Burying a charged side chain strips away its water, a cost that is hard to recover without a polar partner. That was the problem at this site, where acids and bases lay intermixed with a few leucines across helices, strands and loops. The target was a dinitrogenase iron-molybdenum cofactor biosynthesis domain-containing protein from Thermoanaerobacterium thermosaccharolyticum, and the binder was an antibody Fv. All structures and binding effects here were model predictions, not experimental findings.

Target: MSIRVAVASSDGKFINSHFGRTKSFLIFDVENKKYKFIEKRENNPACYFGEHTYEGMEKSIELISDCNAIIASRIGIGAATLLIKNGIHPYEVVGFINDVLDQFASKIDEKAII

Starting Fv: VH: EVQLVESGGGLVQPGKSLKLSCEASGFTFSNSKMHWVRQAPGRGLESVAYIDFDGSSKKYADAVKGRFTVSRDNAKNLLFLQMNILKSEDTAMYYCARKHRGYLYWGQGTMVTVSS VL: DIQMTQSPSSLPASLGDRVTINCQASQDIRKFLNWYQQKPGKAPKLLIYYADRLGDGVPSRFSGSGSGRDSSFTISSLESEDIGSYYCQQYLESLRTFGPGTKLEIK

This is the structural model for those sequences.
Amino acid sequence: MSIRVAVASSDGKFINSHFGRTKSFLIFDVENKKYKFIEKRENNPACYFGEHTYEGMEKSIELISDCNAIIASRIGIGAATLLIKNGIHPYEVVGFINDVLDQFASKIDEKAII
Amino acid sequence: EVQLVESGGGLVQPGKSLKLSCEASGFTFSNSKMHWVRQAPGRGLESVAYIDFDGSSKKYADAVKGRFTVSRDNAKNLLFLQMNILKSEDTAMYYCARKHRGYLYWGQGTMVTVSS
Amino acid sequence: DIQMTQSPSSLPASLGDRVTINCQASQDIRKFLNWYQQKPGKAPKLLIYYADRLGDGVPSRFSGSGSGRDSSFTISSLESEDIGSYYCQQYLESLRTFGPGTKLEIK
């Protein structure tokens, strides 16, 4: 069984992007304590140019609606609420993508035992 | 198991009103965006209405704006469509649909026939 | 509204055939596109979401591709249970729109 994870990153190496301002999501599949890159998805940020819209946030969430989780450096309370309602678990983490995904993949496997 | 059961359809004269209901079970209704979609006999699918989690955002097809109102009761797991000033072109099977992962999960529909 | 078209409108085919249905949008919808199957007298059923992802429990003979304005849906080897109508649906906007449908019949 695999899960799909979206990662908010601007450089493809480090997670330092706010969910509401990210210009792209990197998509990974996580299975058997390993992860595999799937694709990059370009995003029109909900907060671009300092503007916030519910419709813009909704479009960003729809872009990753096939994902089980989203990892970003910051996720506002409103965005987190909408993500959870859409079945997408929000995680706030800063770090290198490889390190974060290694930890994430290990943690998810442990939860499957309980 | 996810279930959506529509009711309230029937034969009605032009200009009259009808209220459709959809009873939801098997999922957290208050966490789901909901849709009404219709299909005239022998025709394709047409979106009618959209409503977000708590009813604060609603959208309607141009053909029904000002005549139809979508609403929900999250405590009772009910979705509604109030149809006023019905026209013959509103004759269709009406489906209740739940948004899930970017796509719709559909009920079985309730038939509305608008005829003199 | 985003207008959707489909071709062909009617598609007679033989068992085992490779079947392709095309869908076009009036504007760029990226990959915000689903494919539904509807059998006579039944509600639509999801087959493909996000242009190319299989729905849960959907056989692997079904596939989708495309982005932007042009998308396609393929059945690699037609089976008798595949009779029905097929609809694409854009979901770039909250109020979704559907293609006019393709009626698939087995000869």
């Amino acid at each position: 069984m695999s899960i799909r994870v979206a990662v908010a990153s601007s450089d493809g190496k480090f997670i330092n992007s706010h969910f509401g301002r990210t210009k792209s999501f990197l998509i990974f599949d996580v299975e058997n304590k390993k992860y595999k890159f799937i694709e990059k998805r370009e995003n029109n940020p909900a907060c671009y140019f300092g503007e916030h819209t519910y419709e813009g946030m909704e479009k960003s969430i729809e872009l990753i609606s096939d994902c089980n989780a989203i990892i970003a450096s910051r996720i506002g309370i409103g965005a987190a609420t909408l993500l959870i309602k859409n079945g997408i678990h929000p995680y706030e983490v800063v770090g290198f993508i490889n390190d974060v995904l290694d930890q994430f993949a290990s943690k998810i496997d442990e939860k499957a035992i309980i | 198991e996810v279930q959506l059961v529509e009711s309230g359809g029937g034969l009605v004269q032009p200009g009259k009103s009808l209220k459709l209901s959809c009873e939801a079970s098997g999922f957290t209704f208050s966490n789901s965006k909901m849709h009404w979609v219709r299909q005239a006999p022998g025709r394709g699918l047409e979106s009618v209405a959209y409503i977000d989690f708590d009813g604060s955002s609603k959208k309607y097809a141009d053909a029904v704006k000002g005549r139809f109102t979508v609403s929900r009761d999250n405590a009772k797991n009910l979705l509604f469509l109030q149809m006023n000033i019905l026209k013959s072109e509103d004759t269709a099977m009406y489906y209740c649909a739940r948004k899930h992962r970017g796509y719709l999960y559909w009920g079985q529909g309730t038939m509305v026939t608008v005829s003199s | 509204d985003i207008q959707m078209t489909q071709s062909p409108s009617s598609l007679p085919a033989s068992l085992g055939d490779r079947v392709t249905i095309n869908c076009q949008a009036s504007q760029d919808i990226r990959k915000f596109l689903n494919w539904y199957q509807q059998k006579p007298g039944k509600a639509p059923k999801l087959l493909i979401y996000y242009a190319d992802r299989l729905g849960d429990g959907v056989p692997s003979r079904f596939s989708g591709s495309g982005s932007g304005r042009d998308s396609s849906f393929t059945i690699s080897s037609l089976e008798s249970e595949d009779i029905g109508s097929y609809y694409c649906q854009q979901y770039l906007e909250s109020l979704r729109t559907f293609g006019p449908g393709t009626k698939l019949e087995i000869k």

Numbering runs sequentially along each chain. Each trial was compared with the parent sequence, meaning the best design up to that point.

The first trial was light-chain R53W, replacing a CDR-L2 arginine that sat near the like-charged target R4. It rendered the binder far less sticky in the prediction. No reliable bound structure emerged, so the cause was uncertain, but a bulky indole may have suited this charged patch poorly.

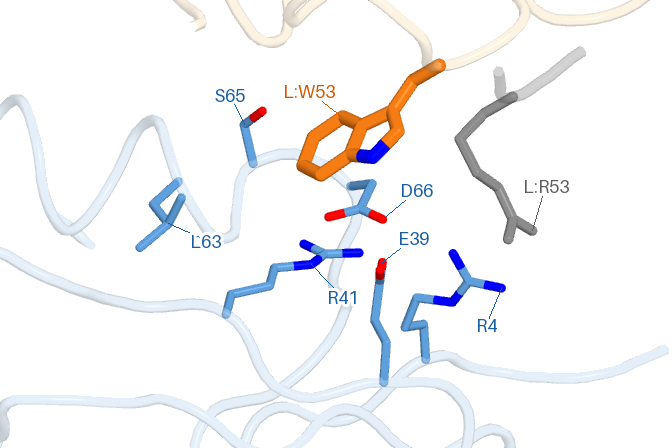
Light-chain R53W near target R4, E39 and R41, with the old side chain gray, the new one orange and target residues blue. These views use one predicted model apiece and draw its polar contacts as dashes; only those that persist from model to model count as bonds in the text.

Trial 2 combined heavy-chain Y50F and G102Y with light-chain Y50K. Heavy-chain Y50 had no lasting contact, heavy-chain G102 grazed target E62 and S65, and light-chain Y50 lay against target R41. On this prediction, binding would be much weaker. The complex could not be modelled confidently. A lysine beside target R41 could have been repelled, but no substitution could be singled out.

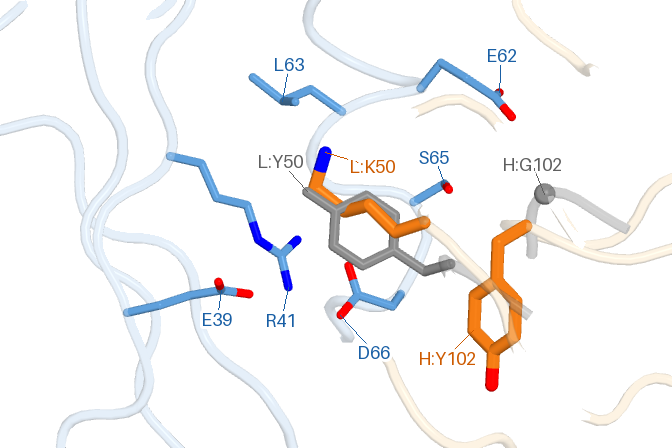
Light-chain Y50K and heavy-chain G102Y near target R41, E62 and S65.

Trial 3 tried light-chain R53K, again replacing the arginine near target R4. Set against the parent sequence, its predicted binding was superior, and it was carried forward. The lysine formed a salt bridge with target E39 and was no longer close to R4, although it now neighboured R41. Gaining an acidic partner probably outweighed that remaining repulsion.

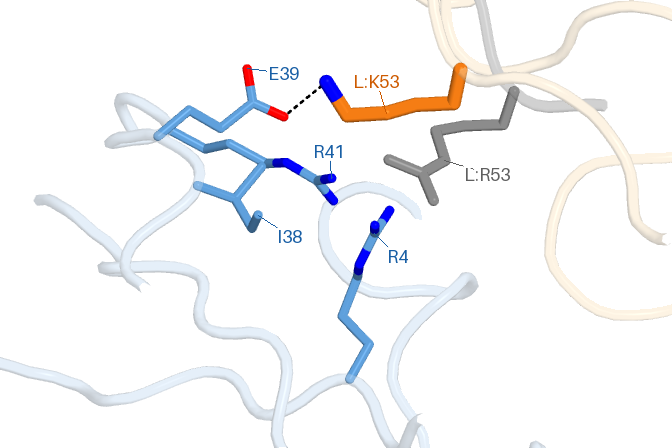
Light-chain R53K near target R4, E39 and R41.

Trial 4, light-chain R30D, replaced a CDR-L1 arginine that hydrogen-bonded to the backbone of target E42. The modelled binder became far less sticky, with no dependable binding geometry. Aspartate could not donate that bond and, perhaps more importantly, would have brought negative charge toward an acidic stretch.

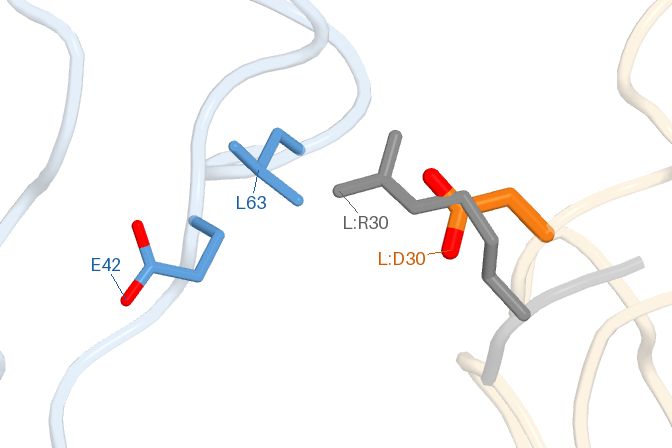
Light-chain R30D near target E42 and L63.

Trial 5 was heavy-chain S57D, at a CDR-H2 serine with no persistent target contact. On this prediction, binding would be about the same, and the parent sequence stayed. The aspartate found no partner either, which likely explained the indifference.

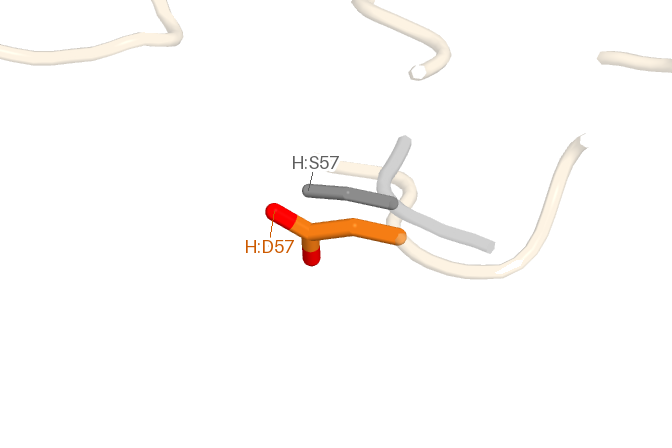
Heavy-chain S57D, with no target residue near enough to draw.

In trial 6, light-chain Y50V replaced the tyrosine then resting against target R41 and L63. Its computed binding was far inferior to that of the parent sequence, and its placement was uncertain. A short, beta-branched valine may have been unable to reach the target leucine.

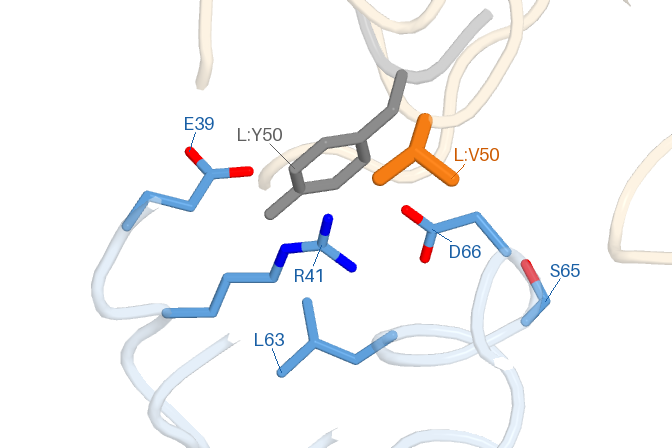
Light-chain Y50V near target R41 and L63.

Trial 7 brought together heavy-chain S57D and R101K and light-chain Y50L. Heavy-chain S57 was out of contact, heavy-chain R101 in CDR-H3 lay against target D66 and hydrogen-bonded to its backbone, and light-chain Y50 touched target R41 and L63. The combination rendered the modelled binder stickier and became the parent sequence.

Heavy-chain D57 remained unengaged, heavy-chain K101 settled against target S65, and light-chain L50 kept the contact with target L63. In the light chain, K53 now leaned on target R41, L92 reached target K59, and R30 exchanged its bond to target E42 for contact with N44. Leucine plausibly supplied the nonpolar reach that valine lacked. S57D had been neutral alone, pointing toward the other two substitutions, but neither was isolated.

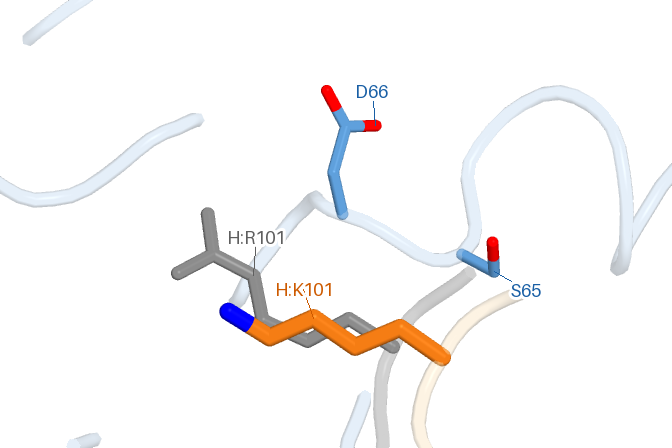
Heavy-chain R101K near target S65 and D66.

Trial 8, heavy-chain S30P, changed a CDR-H1 serine that only brushed target K85. Predicted binding was essentially no different, and the proline was not kept. It brushed K85 just as lightly, suggesting a peripheral position, while the backbone of heavy-chain K101 picked up a hydrogen bond to target S65.

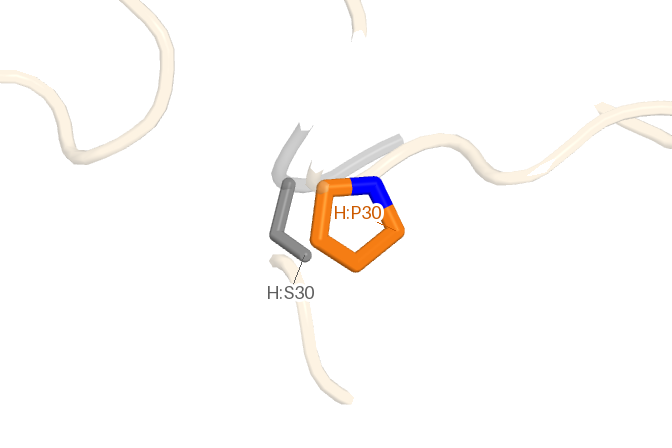
Heavy-chain S30P, with no target residue close enough to show.

Trial 9 was heavy-chain K99E, at the CDR-H3 lysine salt-bridged to target E62. Against the parent sequence, its predicted binding was far inferior. Glutamate now faced glutamate, and the binder shifted. Heavy-chain F53 left target K85, heavy-chain G102 lost its backbone bond to target S65, and light-chain R30 left target N44. Turning attraction into repulsion probably dislodged an anchor.

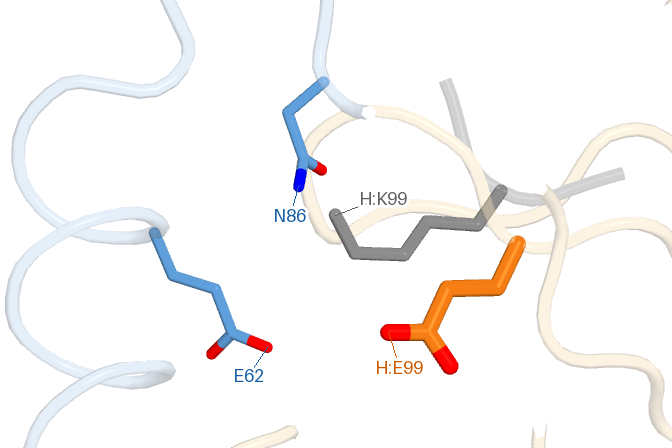
Heavy-chain K99E near target E62 and N86.

Trial 10 combined light-chain Y49G, L50S and Y91F. Framework Y49 lay against target D66 and hydrogen-bonded to it, L50 touched target L63, and Y91 in CDR-L3 rested on target E62. The modelled binder was rendered far less sticky, with no trustworthy complex. Losing bulk from adjacent side chains could have hollowed out the interface, though the three effects could not be separated.

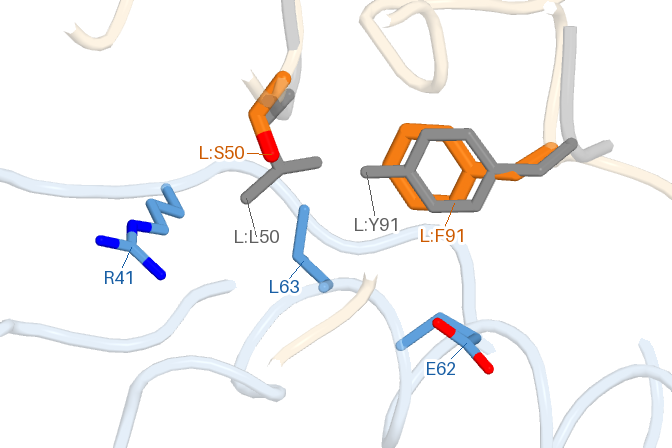
Light-chain Y91F and L50S near target R41, E62 and L63.

Trial 11 tried light-chain Y49R alone, replacing that same partner of target D66. On this prediction, binding would be much weaker. The arginine still lay against D66 and even formed a salt bridge with it, but also approached target R4. Heavy-chain K101 lost contact with target S65, and light-chain K53 with target R41. Repulsion and disturbed packing apparently cost more than the ion pair returned.

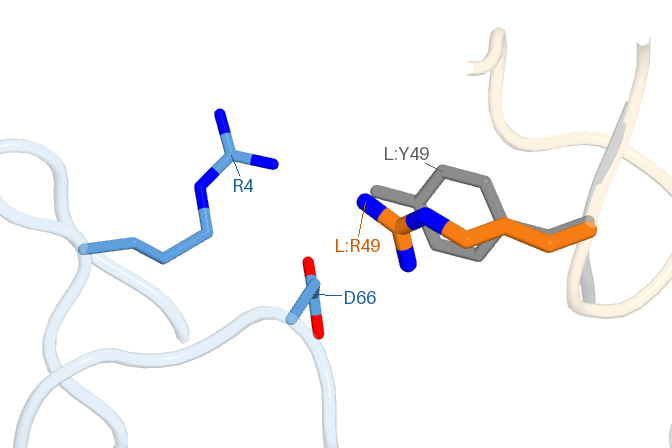
Light-chain Y49R near target R4 and D66.

Trial 12, light-chain L50G, removed the side chain touching target L63. Computed binding was far inferior to that of the parent sequence, and no convincing arrangement was found. As with valine, the likely problem was too little side chain to cover the target leucine.

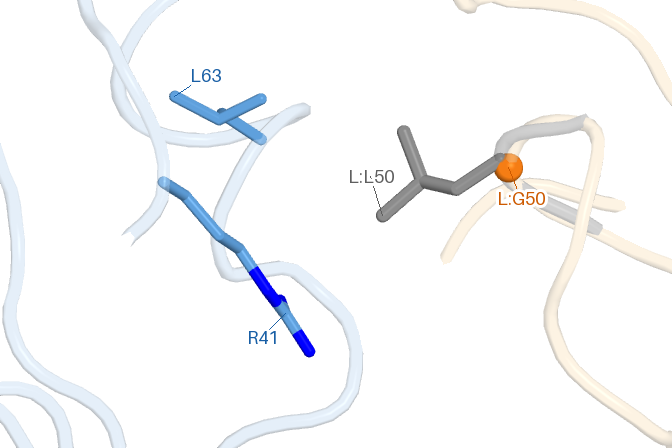
Light-chain L50G, laid onto the earlier design's pose, near target R41 and L63.

Trial 13 was heavy-chain G102K, at a CDR-H3 glycine whose backbone hydrogen-bonded to target S65. It rendered the binder stickier in the prediction and was carried forward. The lysine made a backbone-to-backbone bond with S65 and lay against target D66. In the heavy chain, H100 now touched target N86, while K101 gave up its packing against target S65 and hydrogen-bonded to the C67 backbone and, through its own backbone, to N86. The gain probably came from a better-seated loop, since K102 formed no salt bridge.

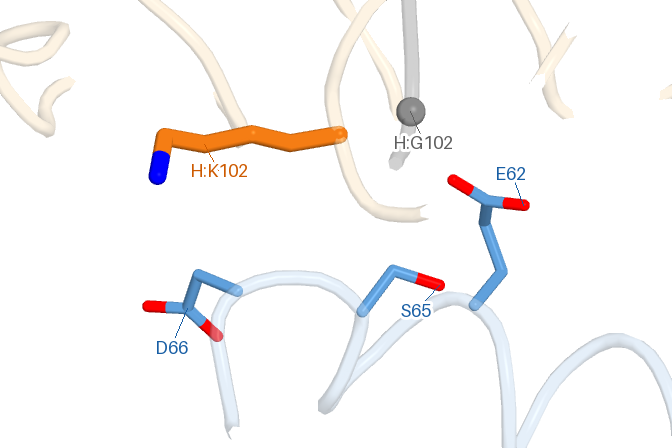
Heavy-chain G102K near target E62, S65 and D66.

Trial 14 combined heavy-chain N31S, F53H and K99E. N31 touched target K85, F53 lay over target L82 and K85, and K99 paired with target E62 while hydrogen-bonding to S65 and N86. Predicted binding was much weaker, and the binder could not be placed reliably. K99E had been damaging alone and may have sufficed, so little could be concluded about the other two.

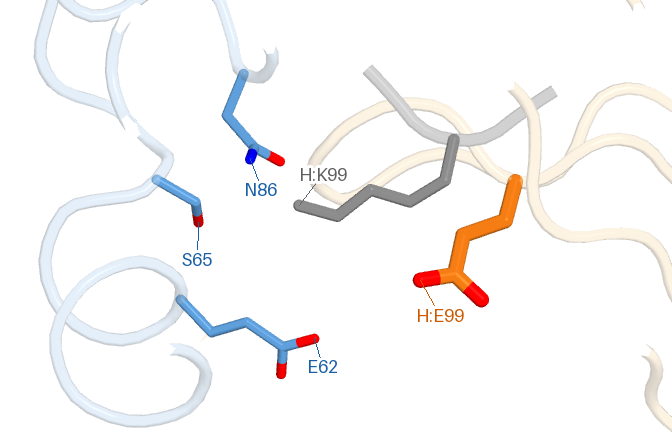
Heavy-chain K99E near target E62, S65 and N86.

Trial 15 combined heavy-chain S30R with light-chain Y49S and L92A. Heavy-chain S30 skimmed target K85, light-chain Y49 rested on target D66 and hydrogen-bonded to both D66 and R4, and light-chain L92 touched target K59. Set against the parent sequence, its modelled binding was far inferior.

Neither the new arginine nor the new serine held a target contact, although the alanine's backbone bonded to target K59 and light-chain L50 reached target R41. Heavy-chain F53 lost target L82, and heavy-chain H100 and K101 lost target N86. Removing the tyrosine was a plausible cause, but it was not isolated.

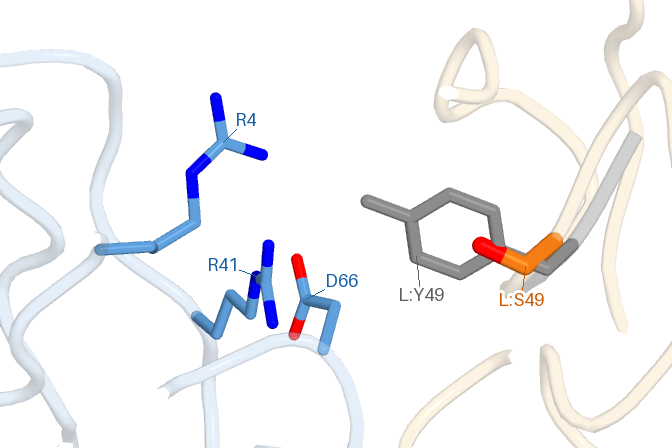
Light-chain Y49S near target R4, R41 and D66.

The best design overall came from trial 13, carrying heavy-chain S57D, R101K and G102K and light-chain Y50L and R53K. Its interface was modelled confidently, and its predicted binding was far better than that of the starting Fv.

Final Fv: VH: EVQLVESGGGLVQPGKSLKLSCEASGFTFSNSKMHWVRQAPGRGLESVAYIDFDGSDKKYADAVKGRFTVSRDNAKNLLFLQMNILKSEDTAMYYCARKHKKYLYWGQGTMVTVSS VL: DIQMTQSPSSLPASLGDRVTINCQASQDIRKFLNWYQQKPGKAPKLLIYLADKLGDGVPSRFSGSGSGRDSSFTISSLESEDIGSYYCQQYLESLRTFGPGTKLEIK

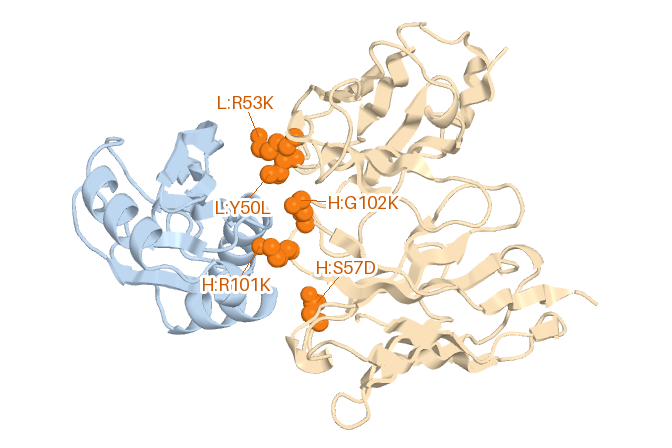
The whole final complex, with the target pale blue, the binder pale orange and side chains that differ from the start as orange spheres.

Overall, the predictions favored lysines facing the target's acids: heavy-chain K99 at E62 and light-chain K53 at E39. Heavy-chain K33 also paired with target E58, although it was never varied. They favored a CDR-H3 with K101 and K102 hydrogen-bonding along the target loops at S65, C67 and N86. In the light chain, they favored a leucine at 50 long enough to reach target L63, and a neutral, hydrogen-bonding tyrosine at 49 between target R4 and D66. Heavy-chain F53 over target L82 and K85, and light-chain F32, Y91 and L92 along target K59, E62 and L63, supplied further packing but were not tested individually.

The predictions disfavored acids at heavy-chain 99 and light-chain 30, short side chains at light-chain 50, tryptophan at light-chain 53 and arginine at light-chain 49. On a surface this mixed, they favored adding a charge only where its neighbours, as well as its partner, could accommodate it.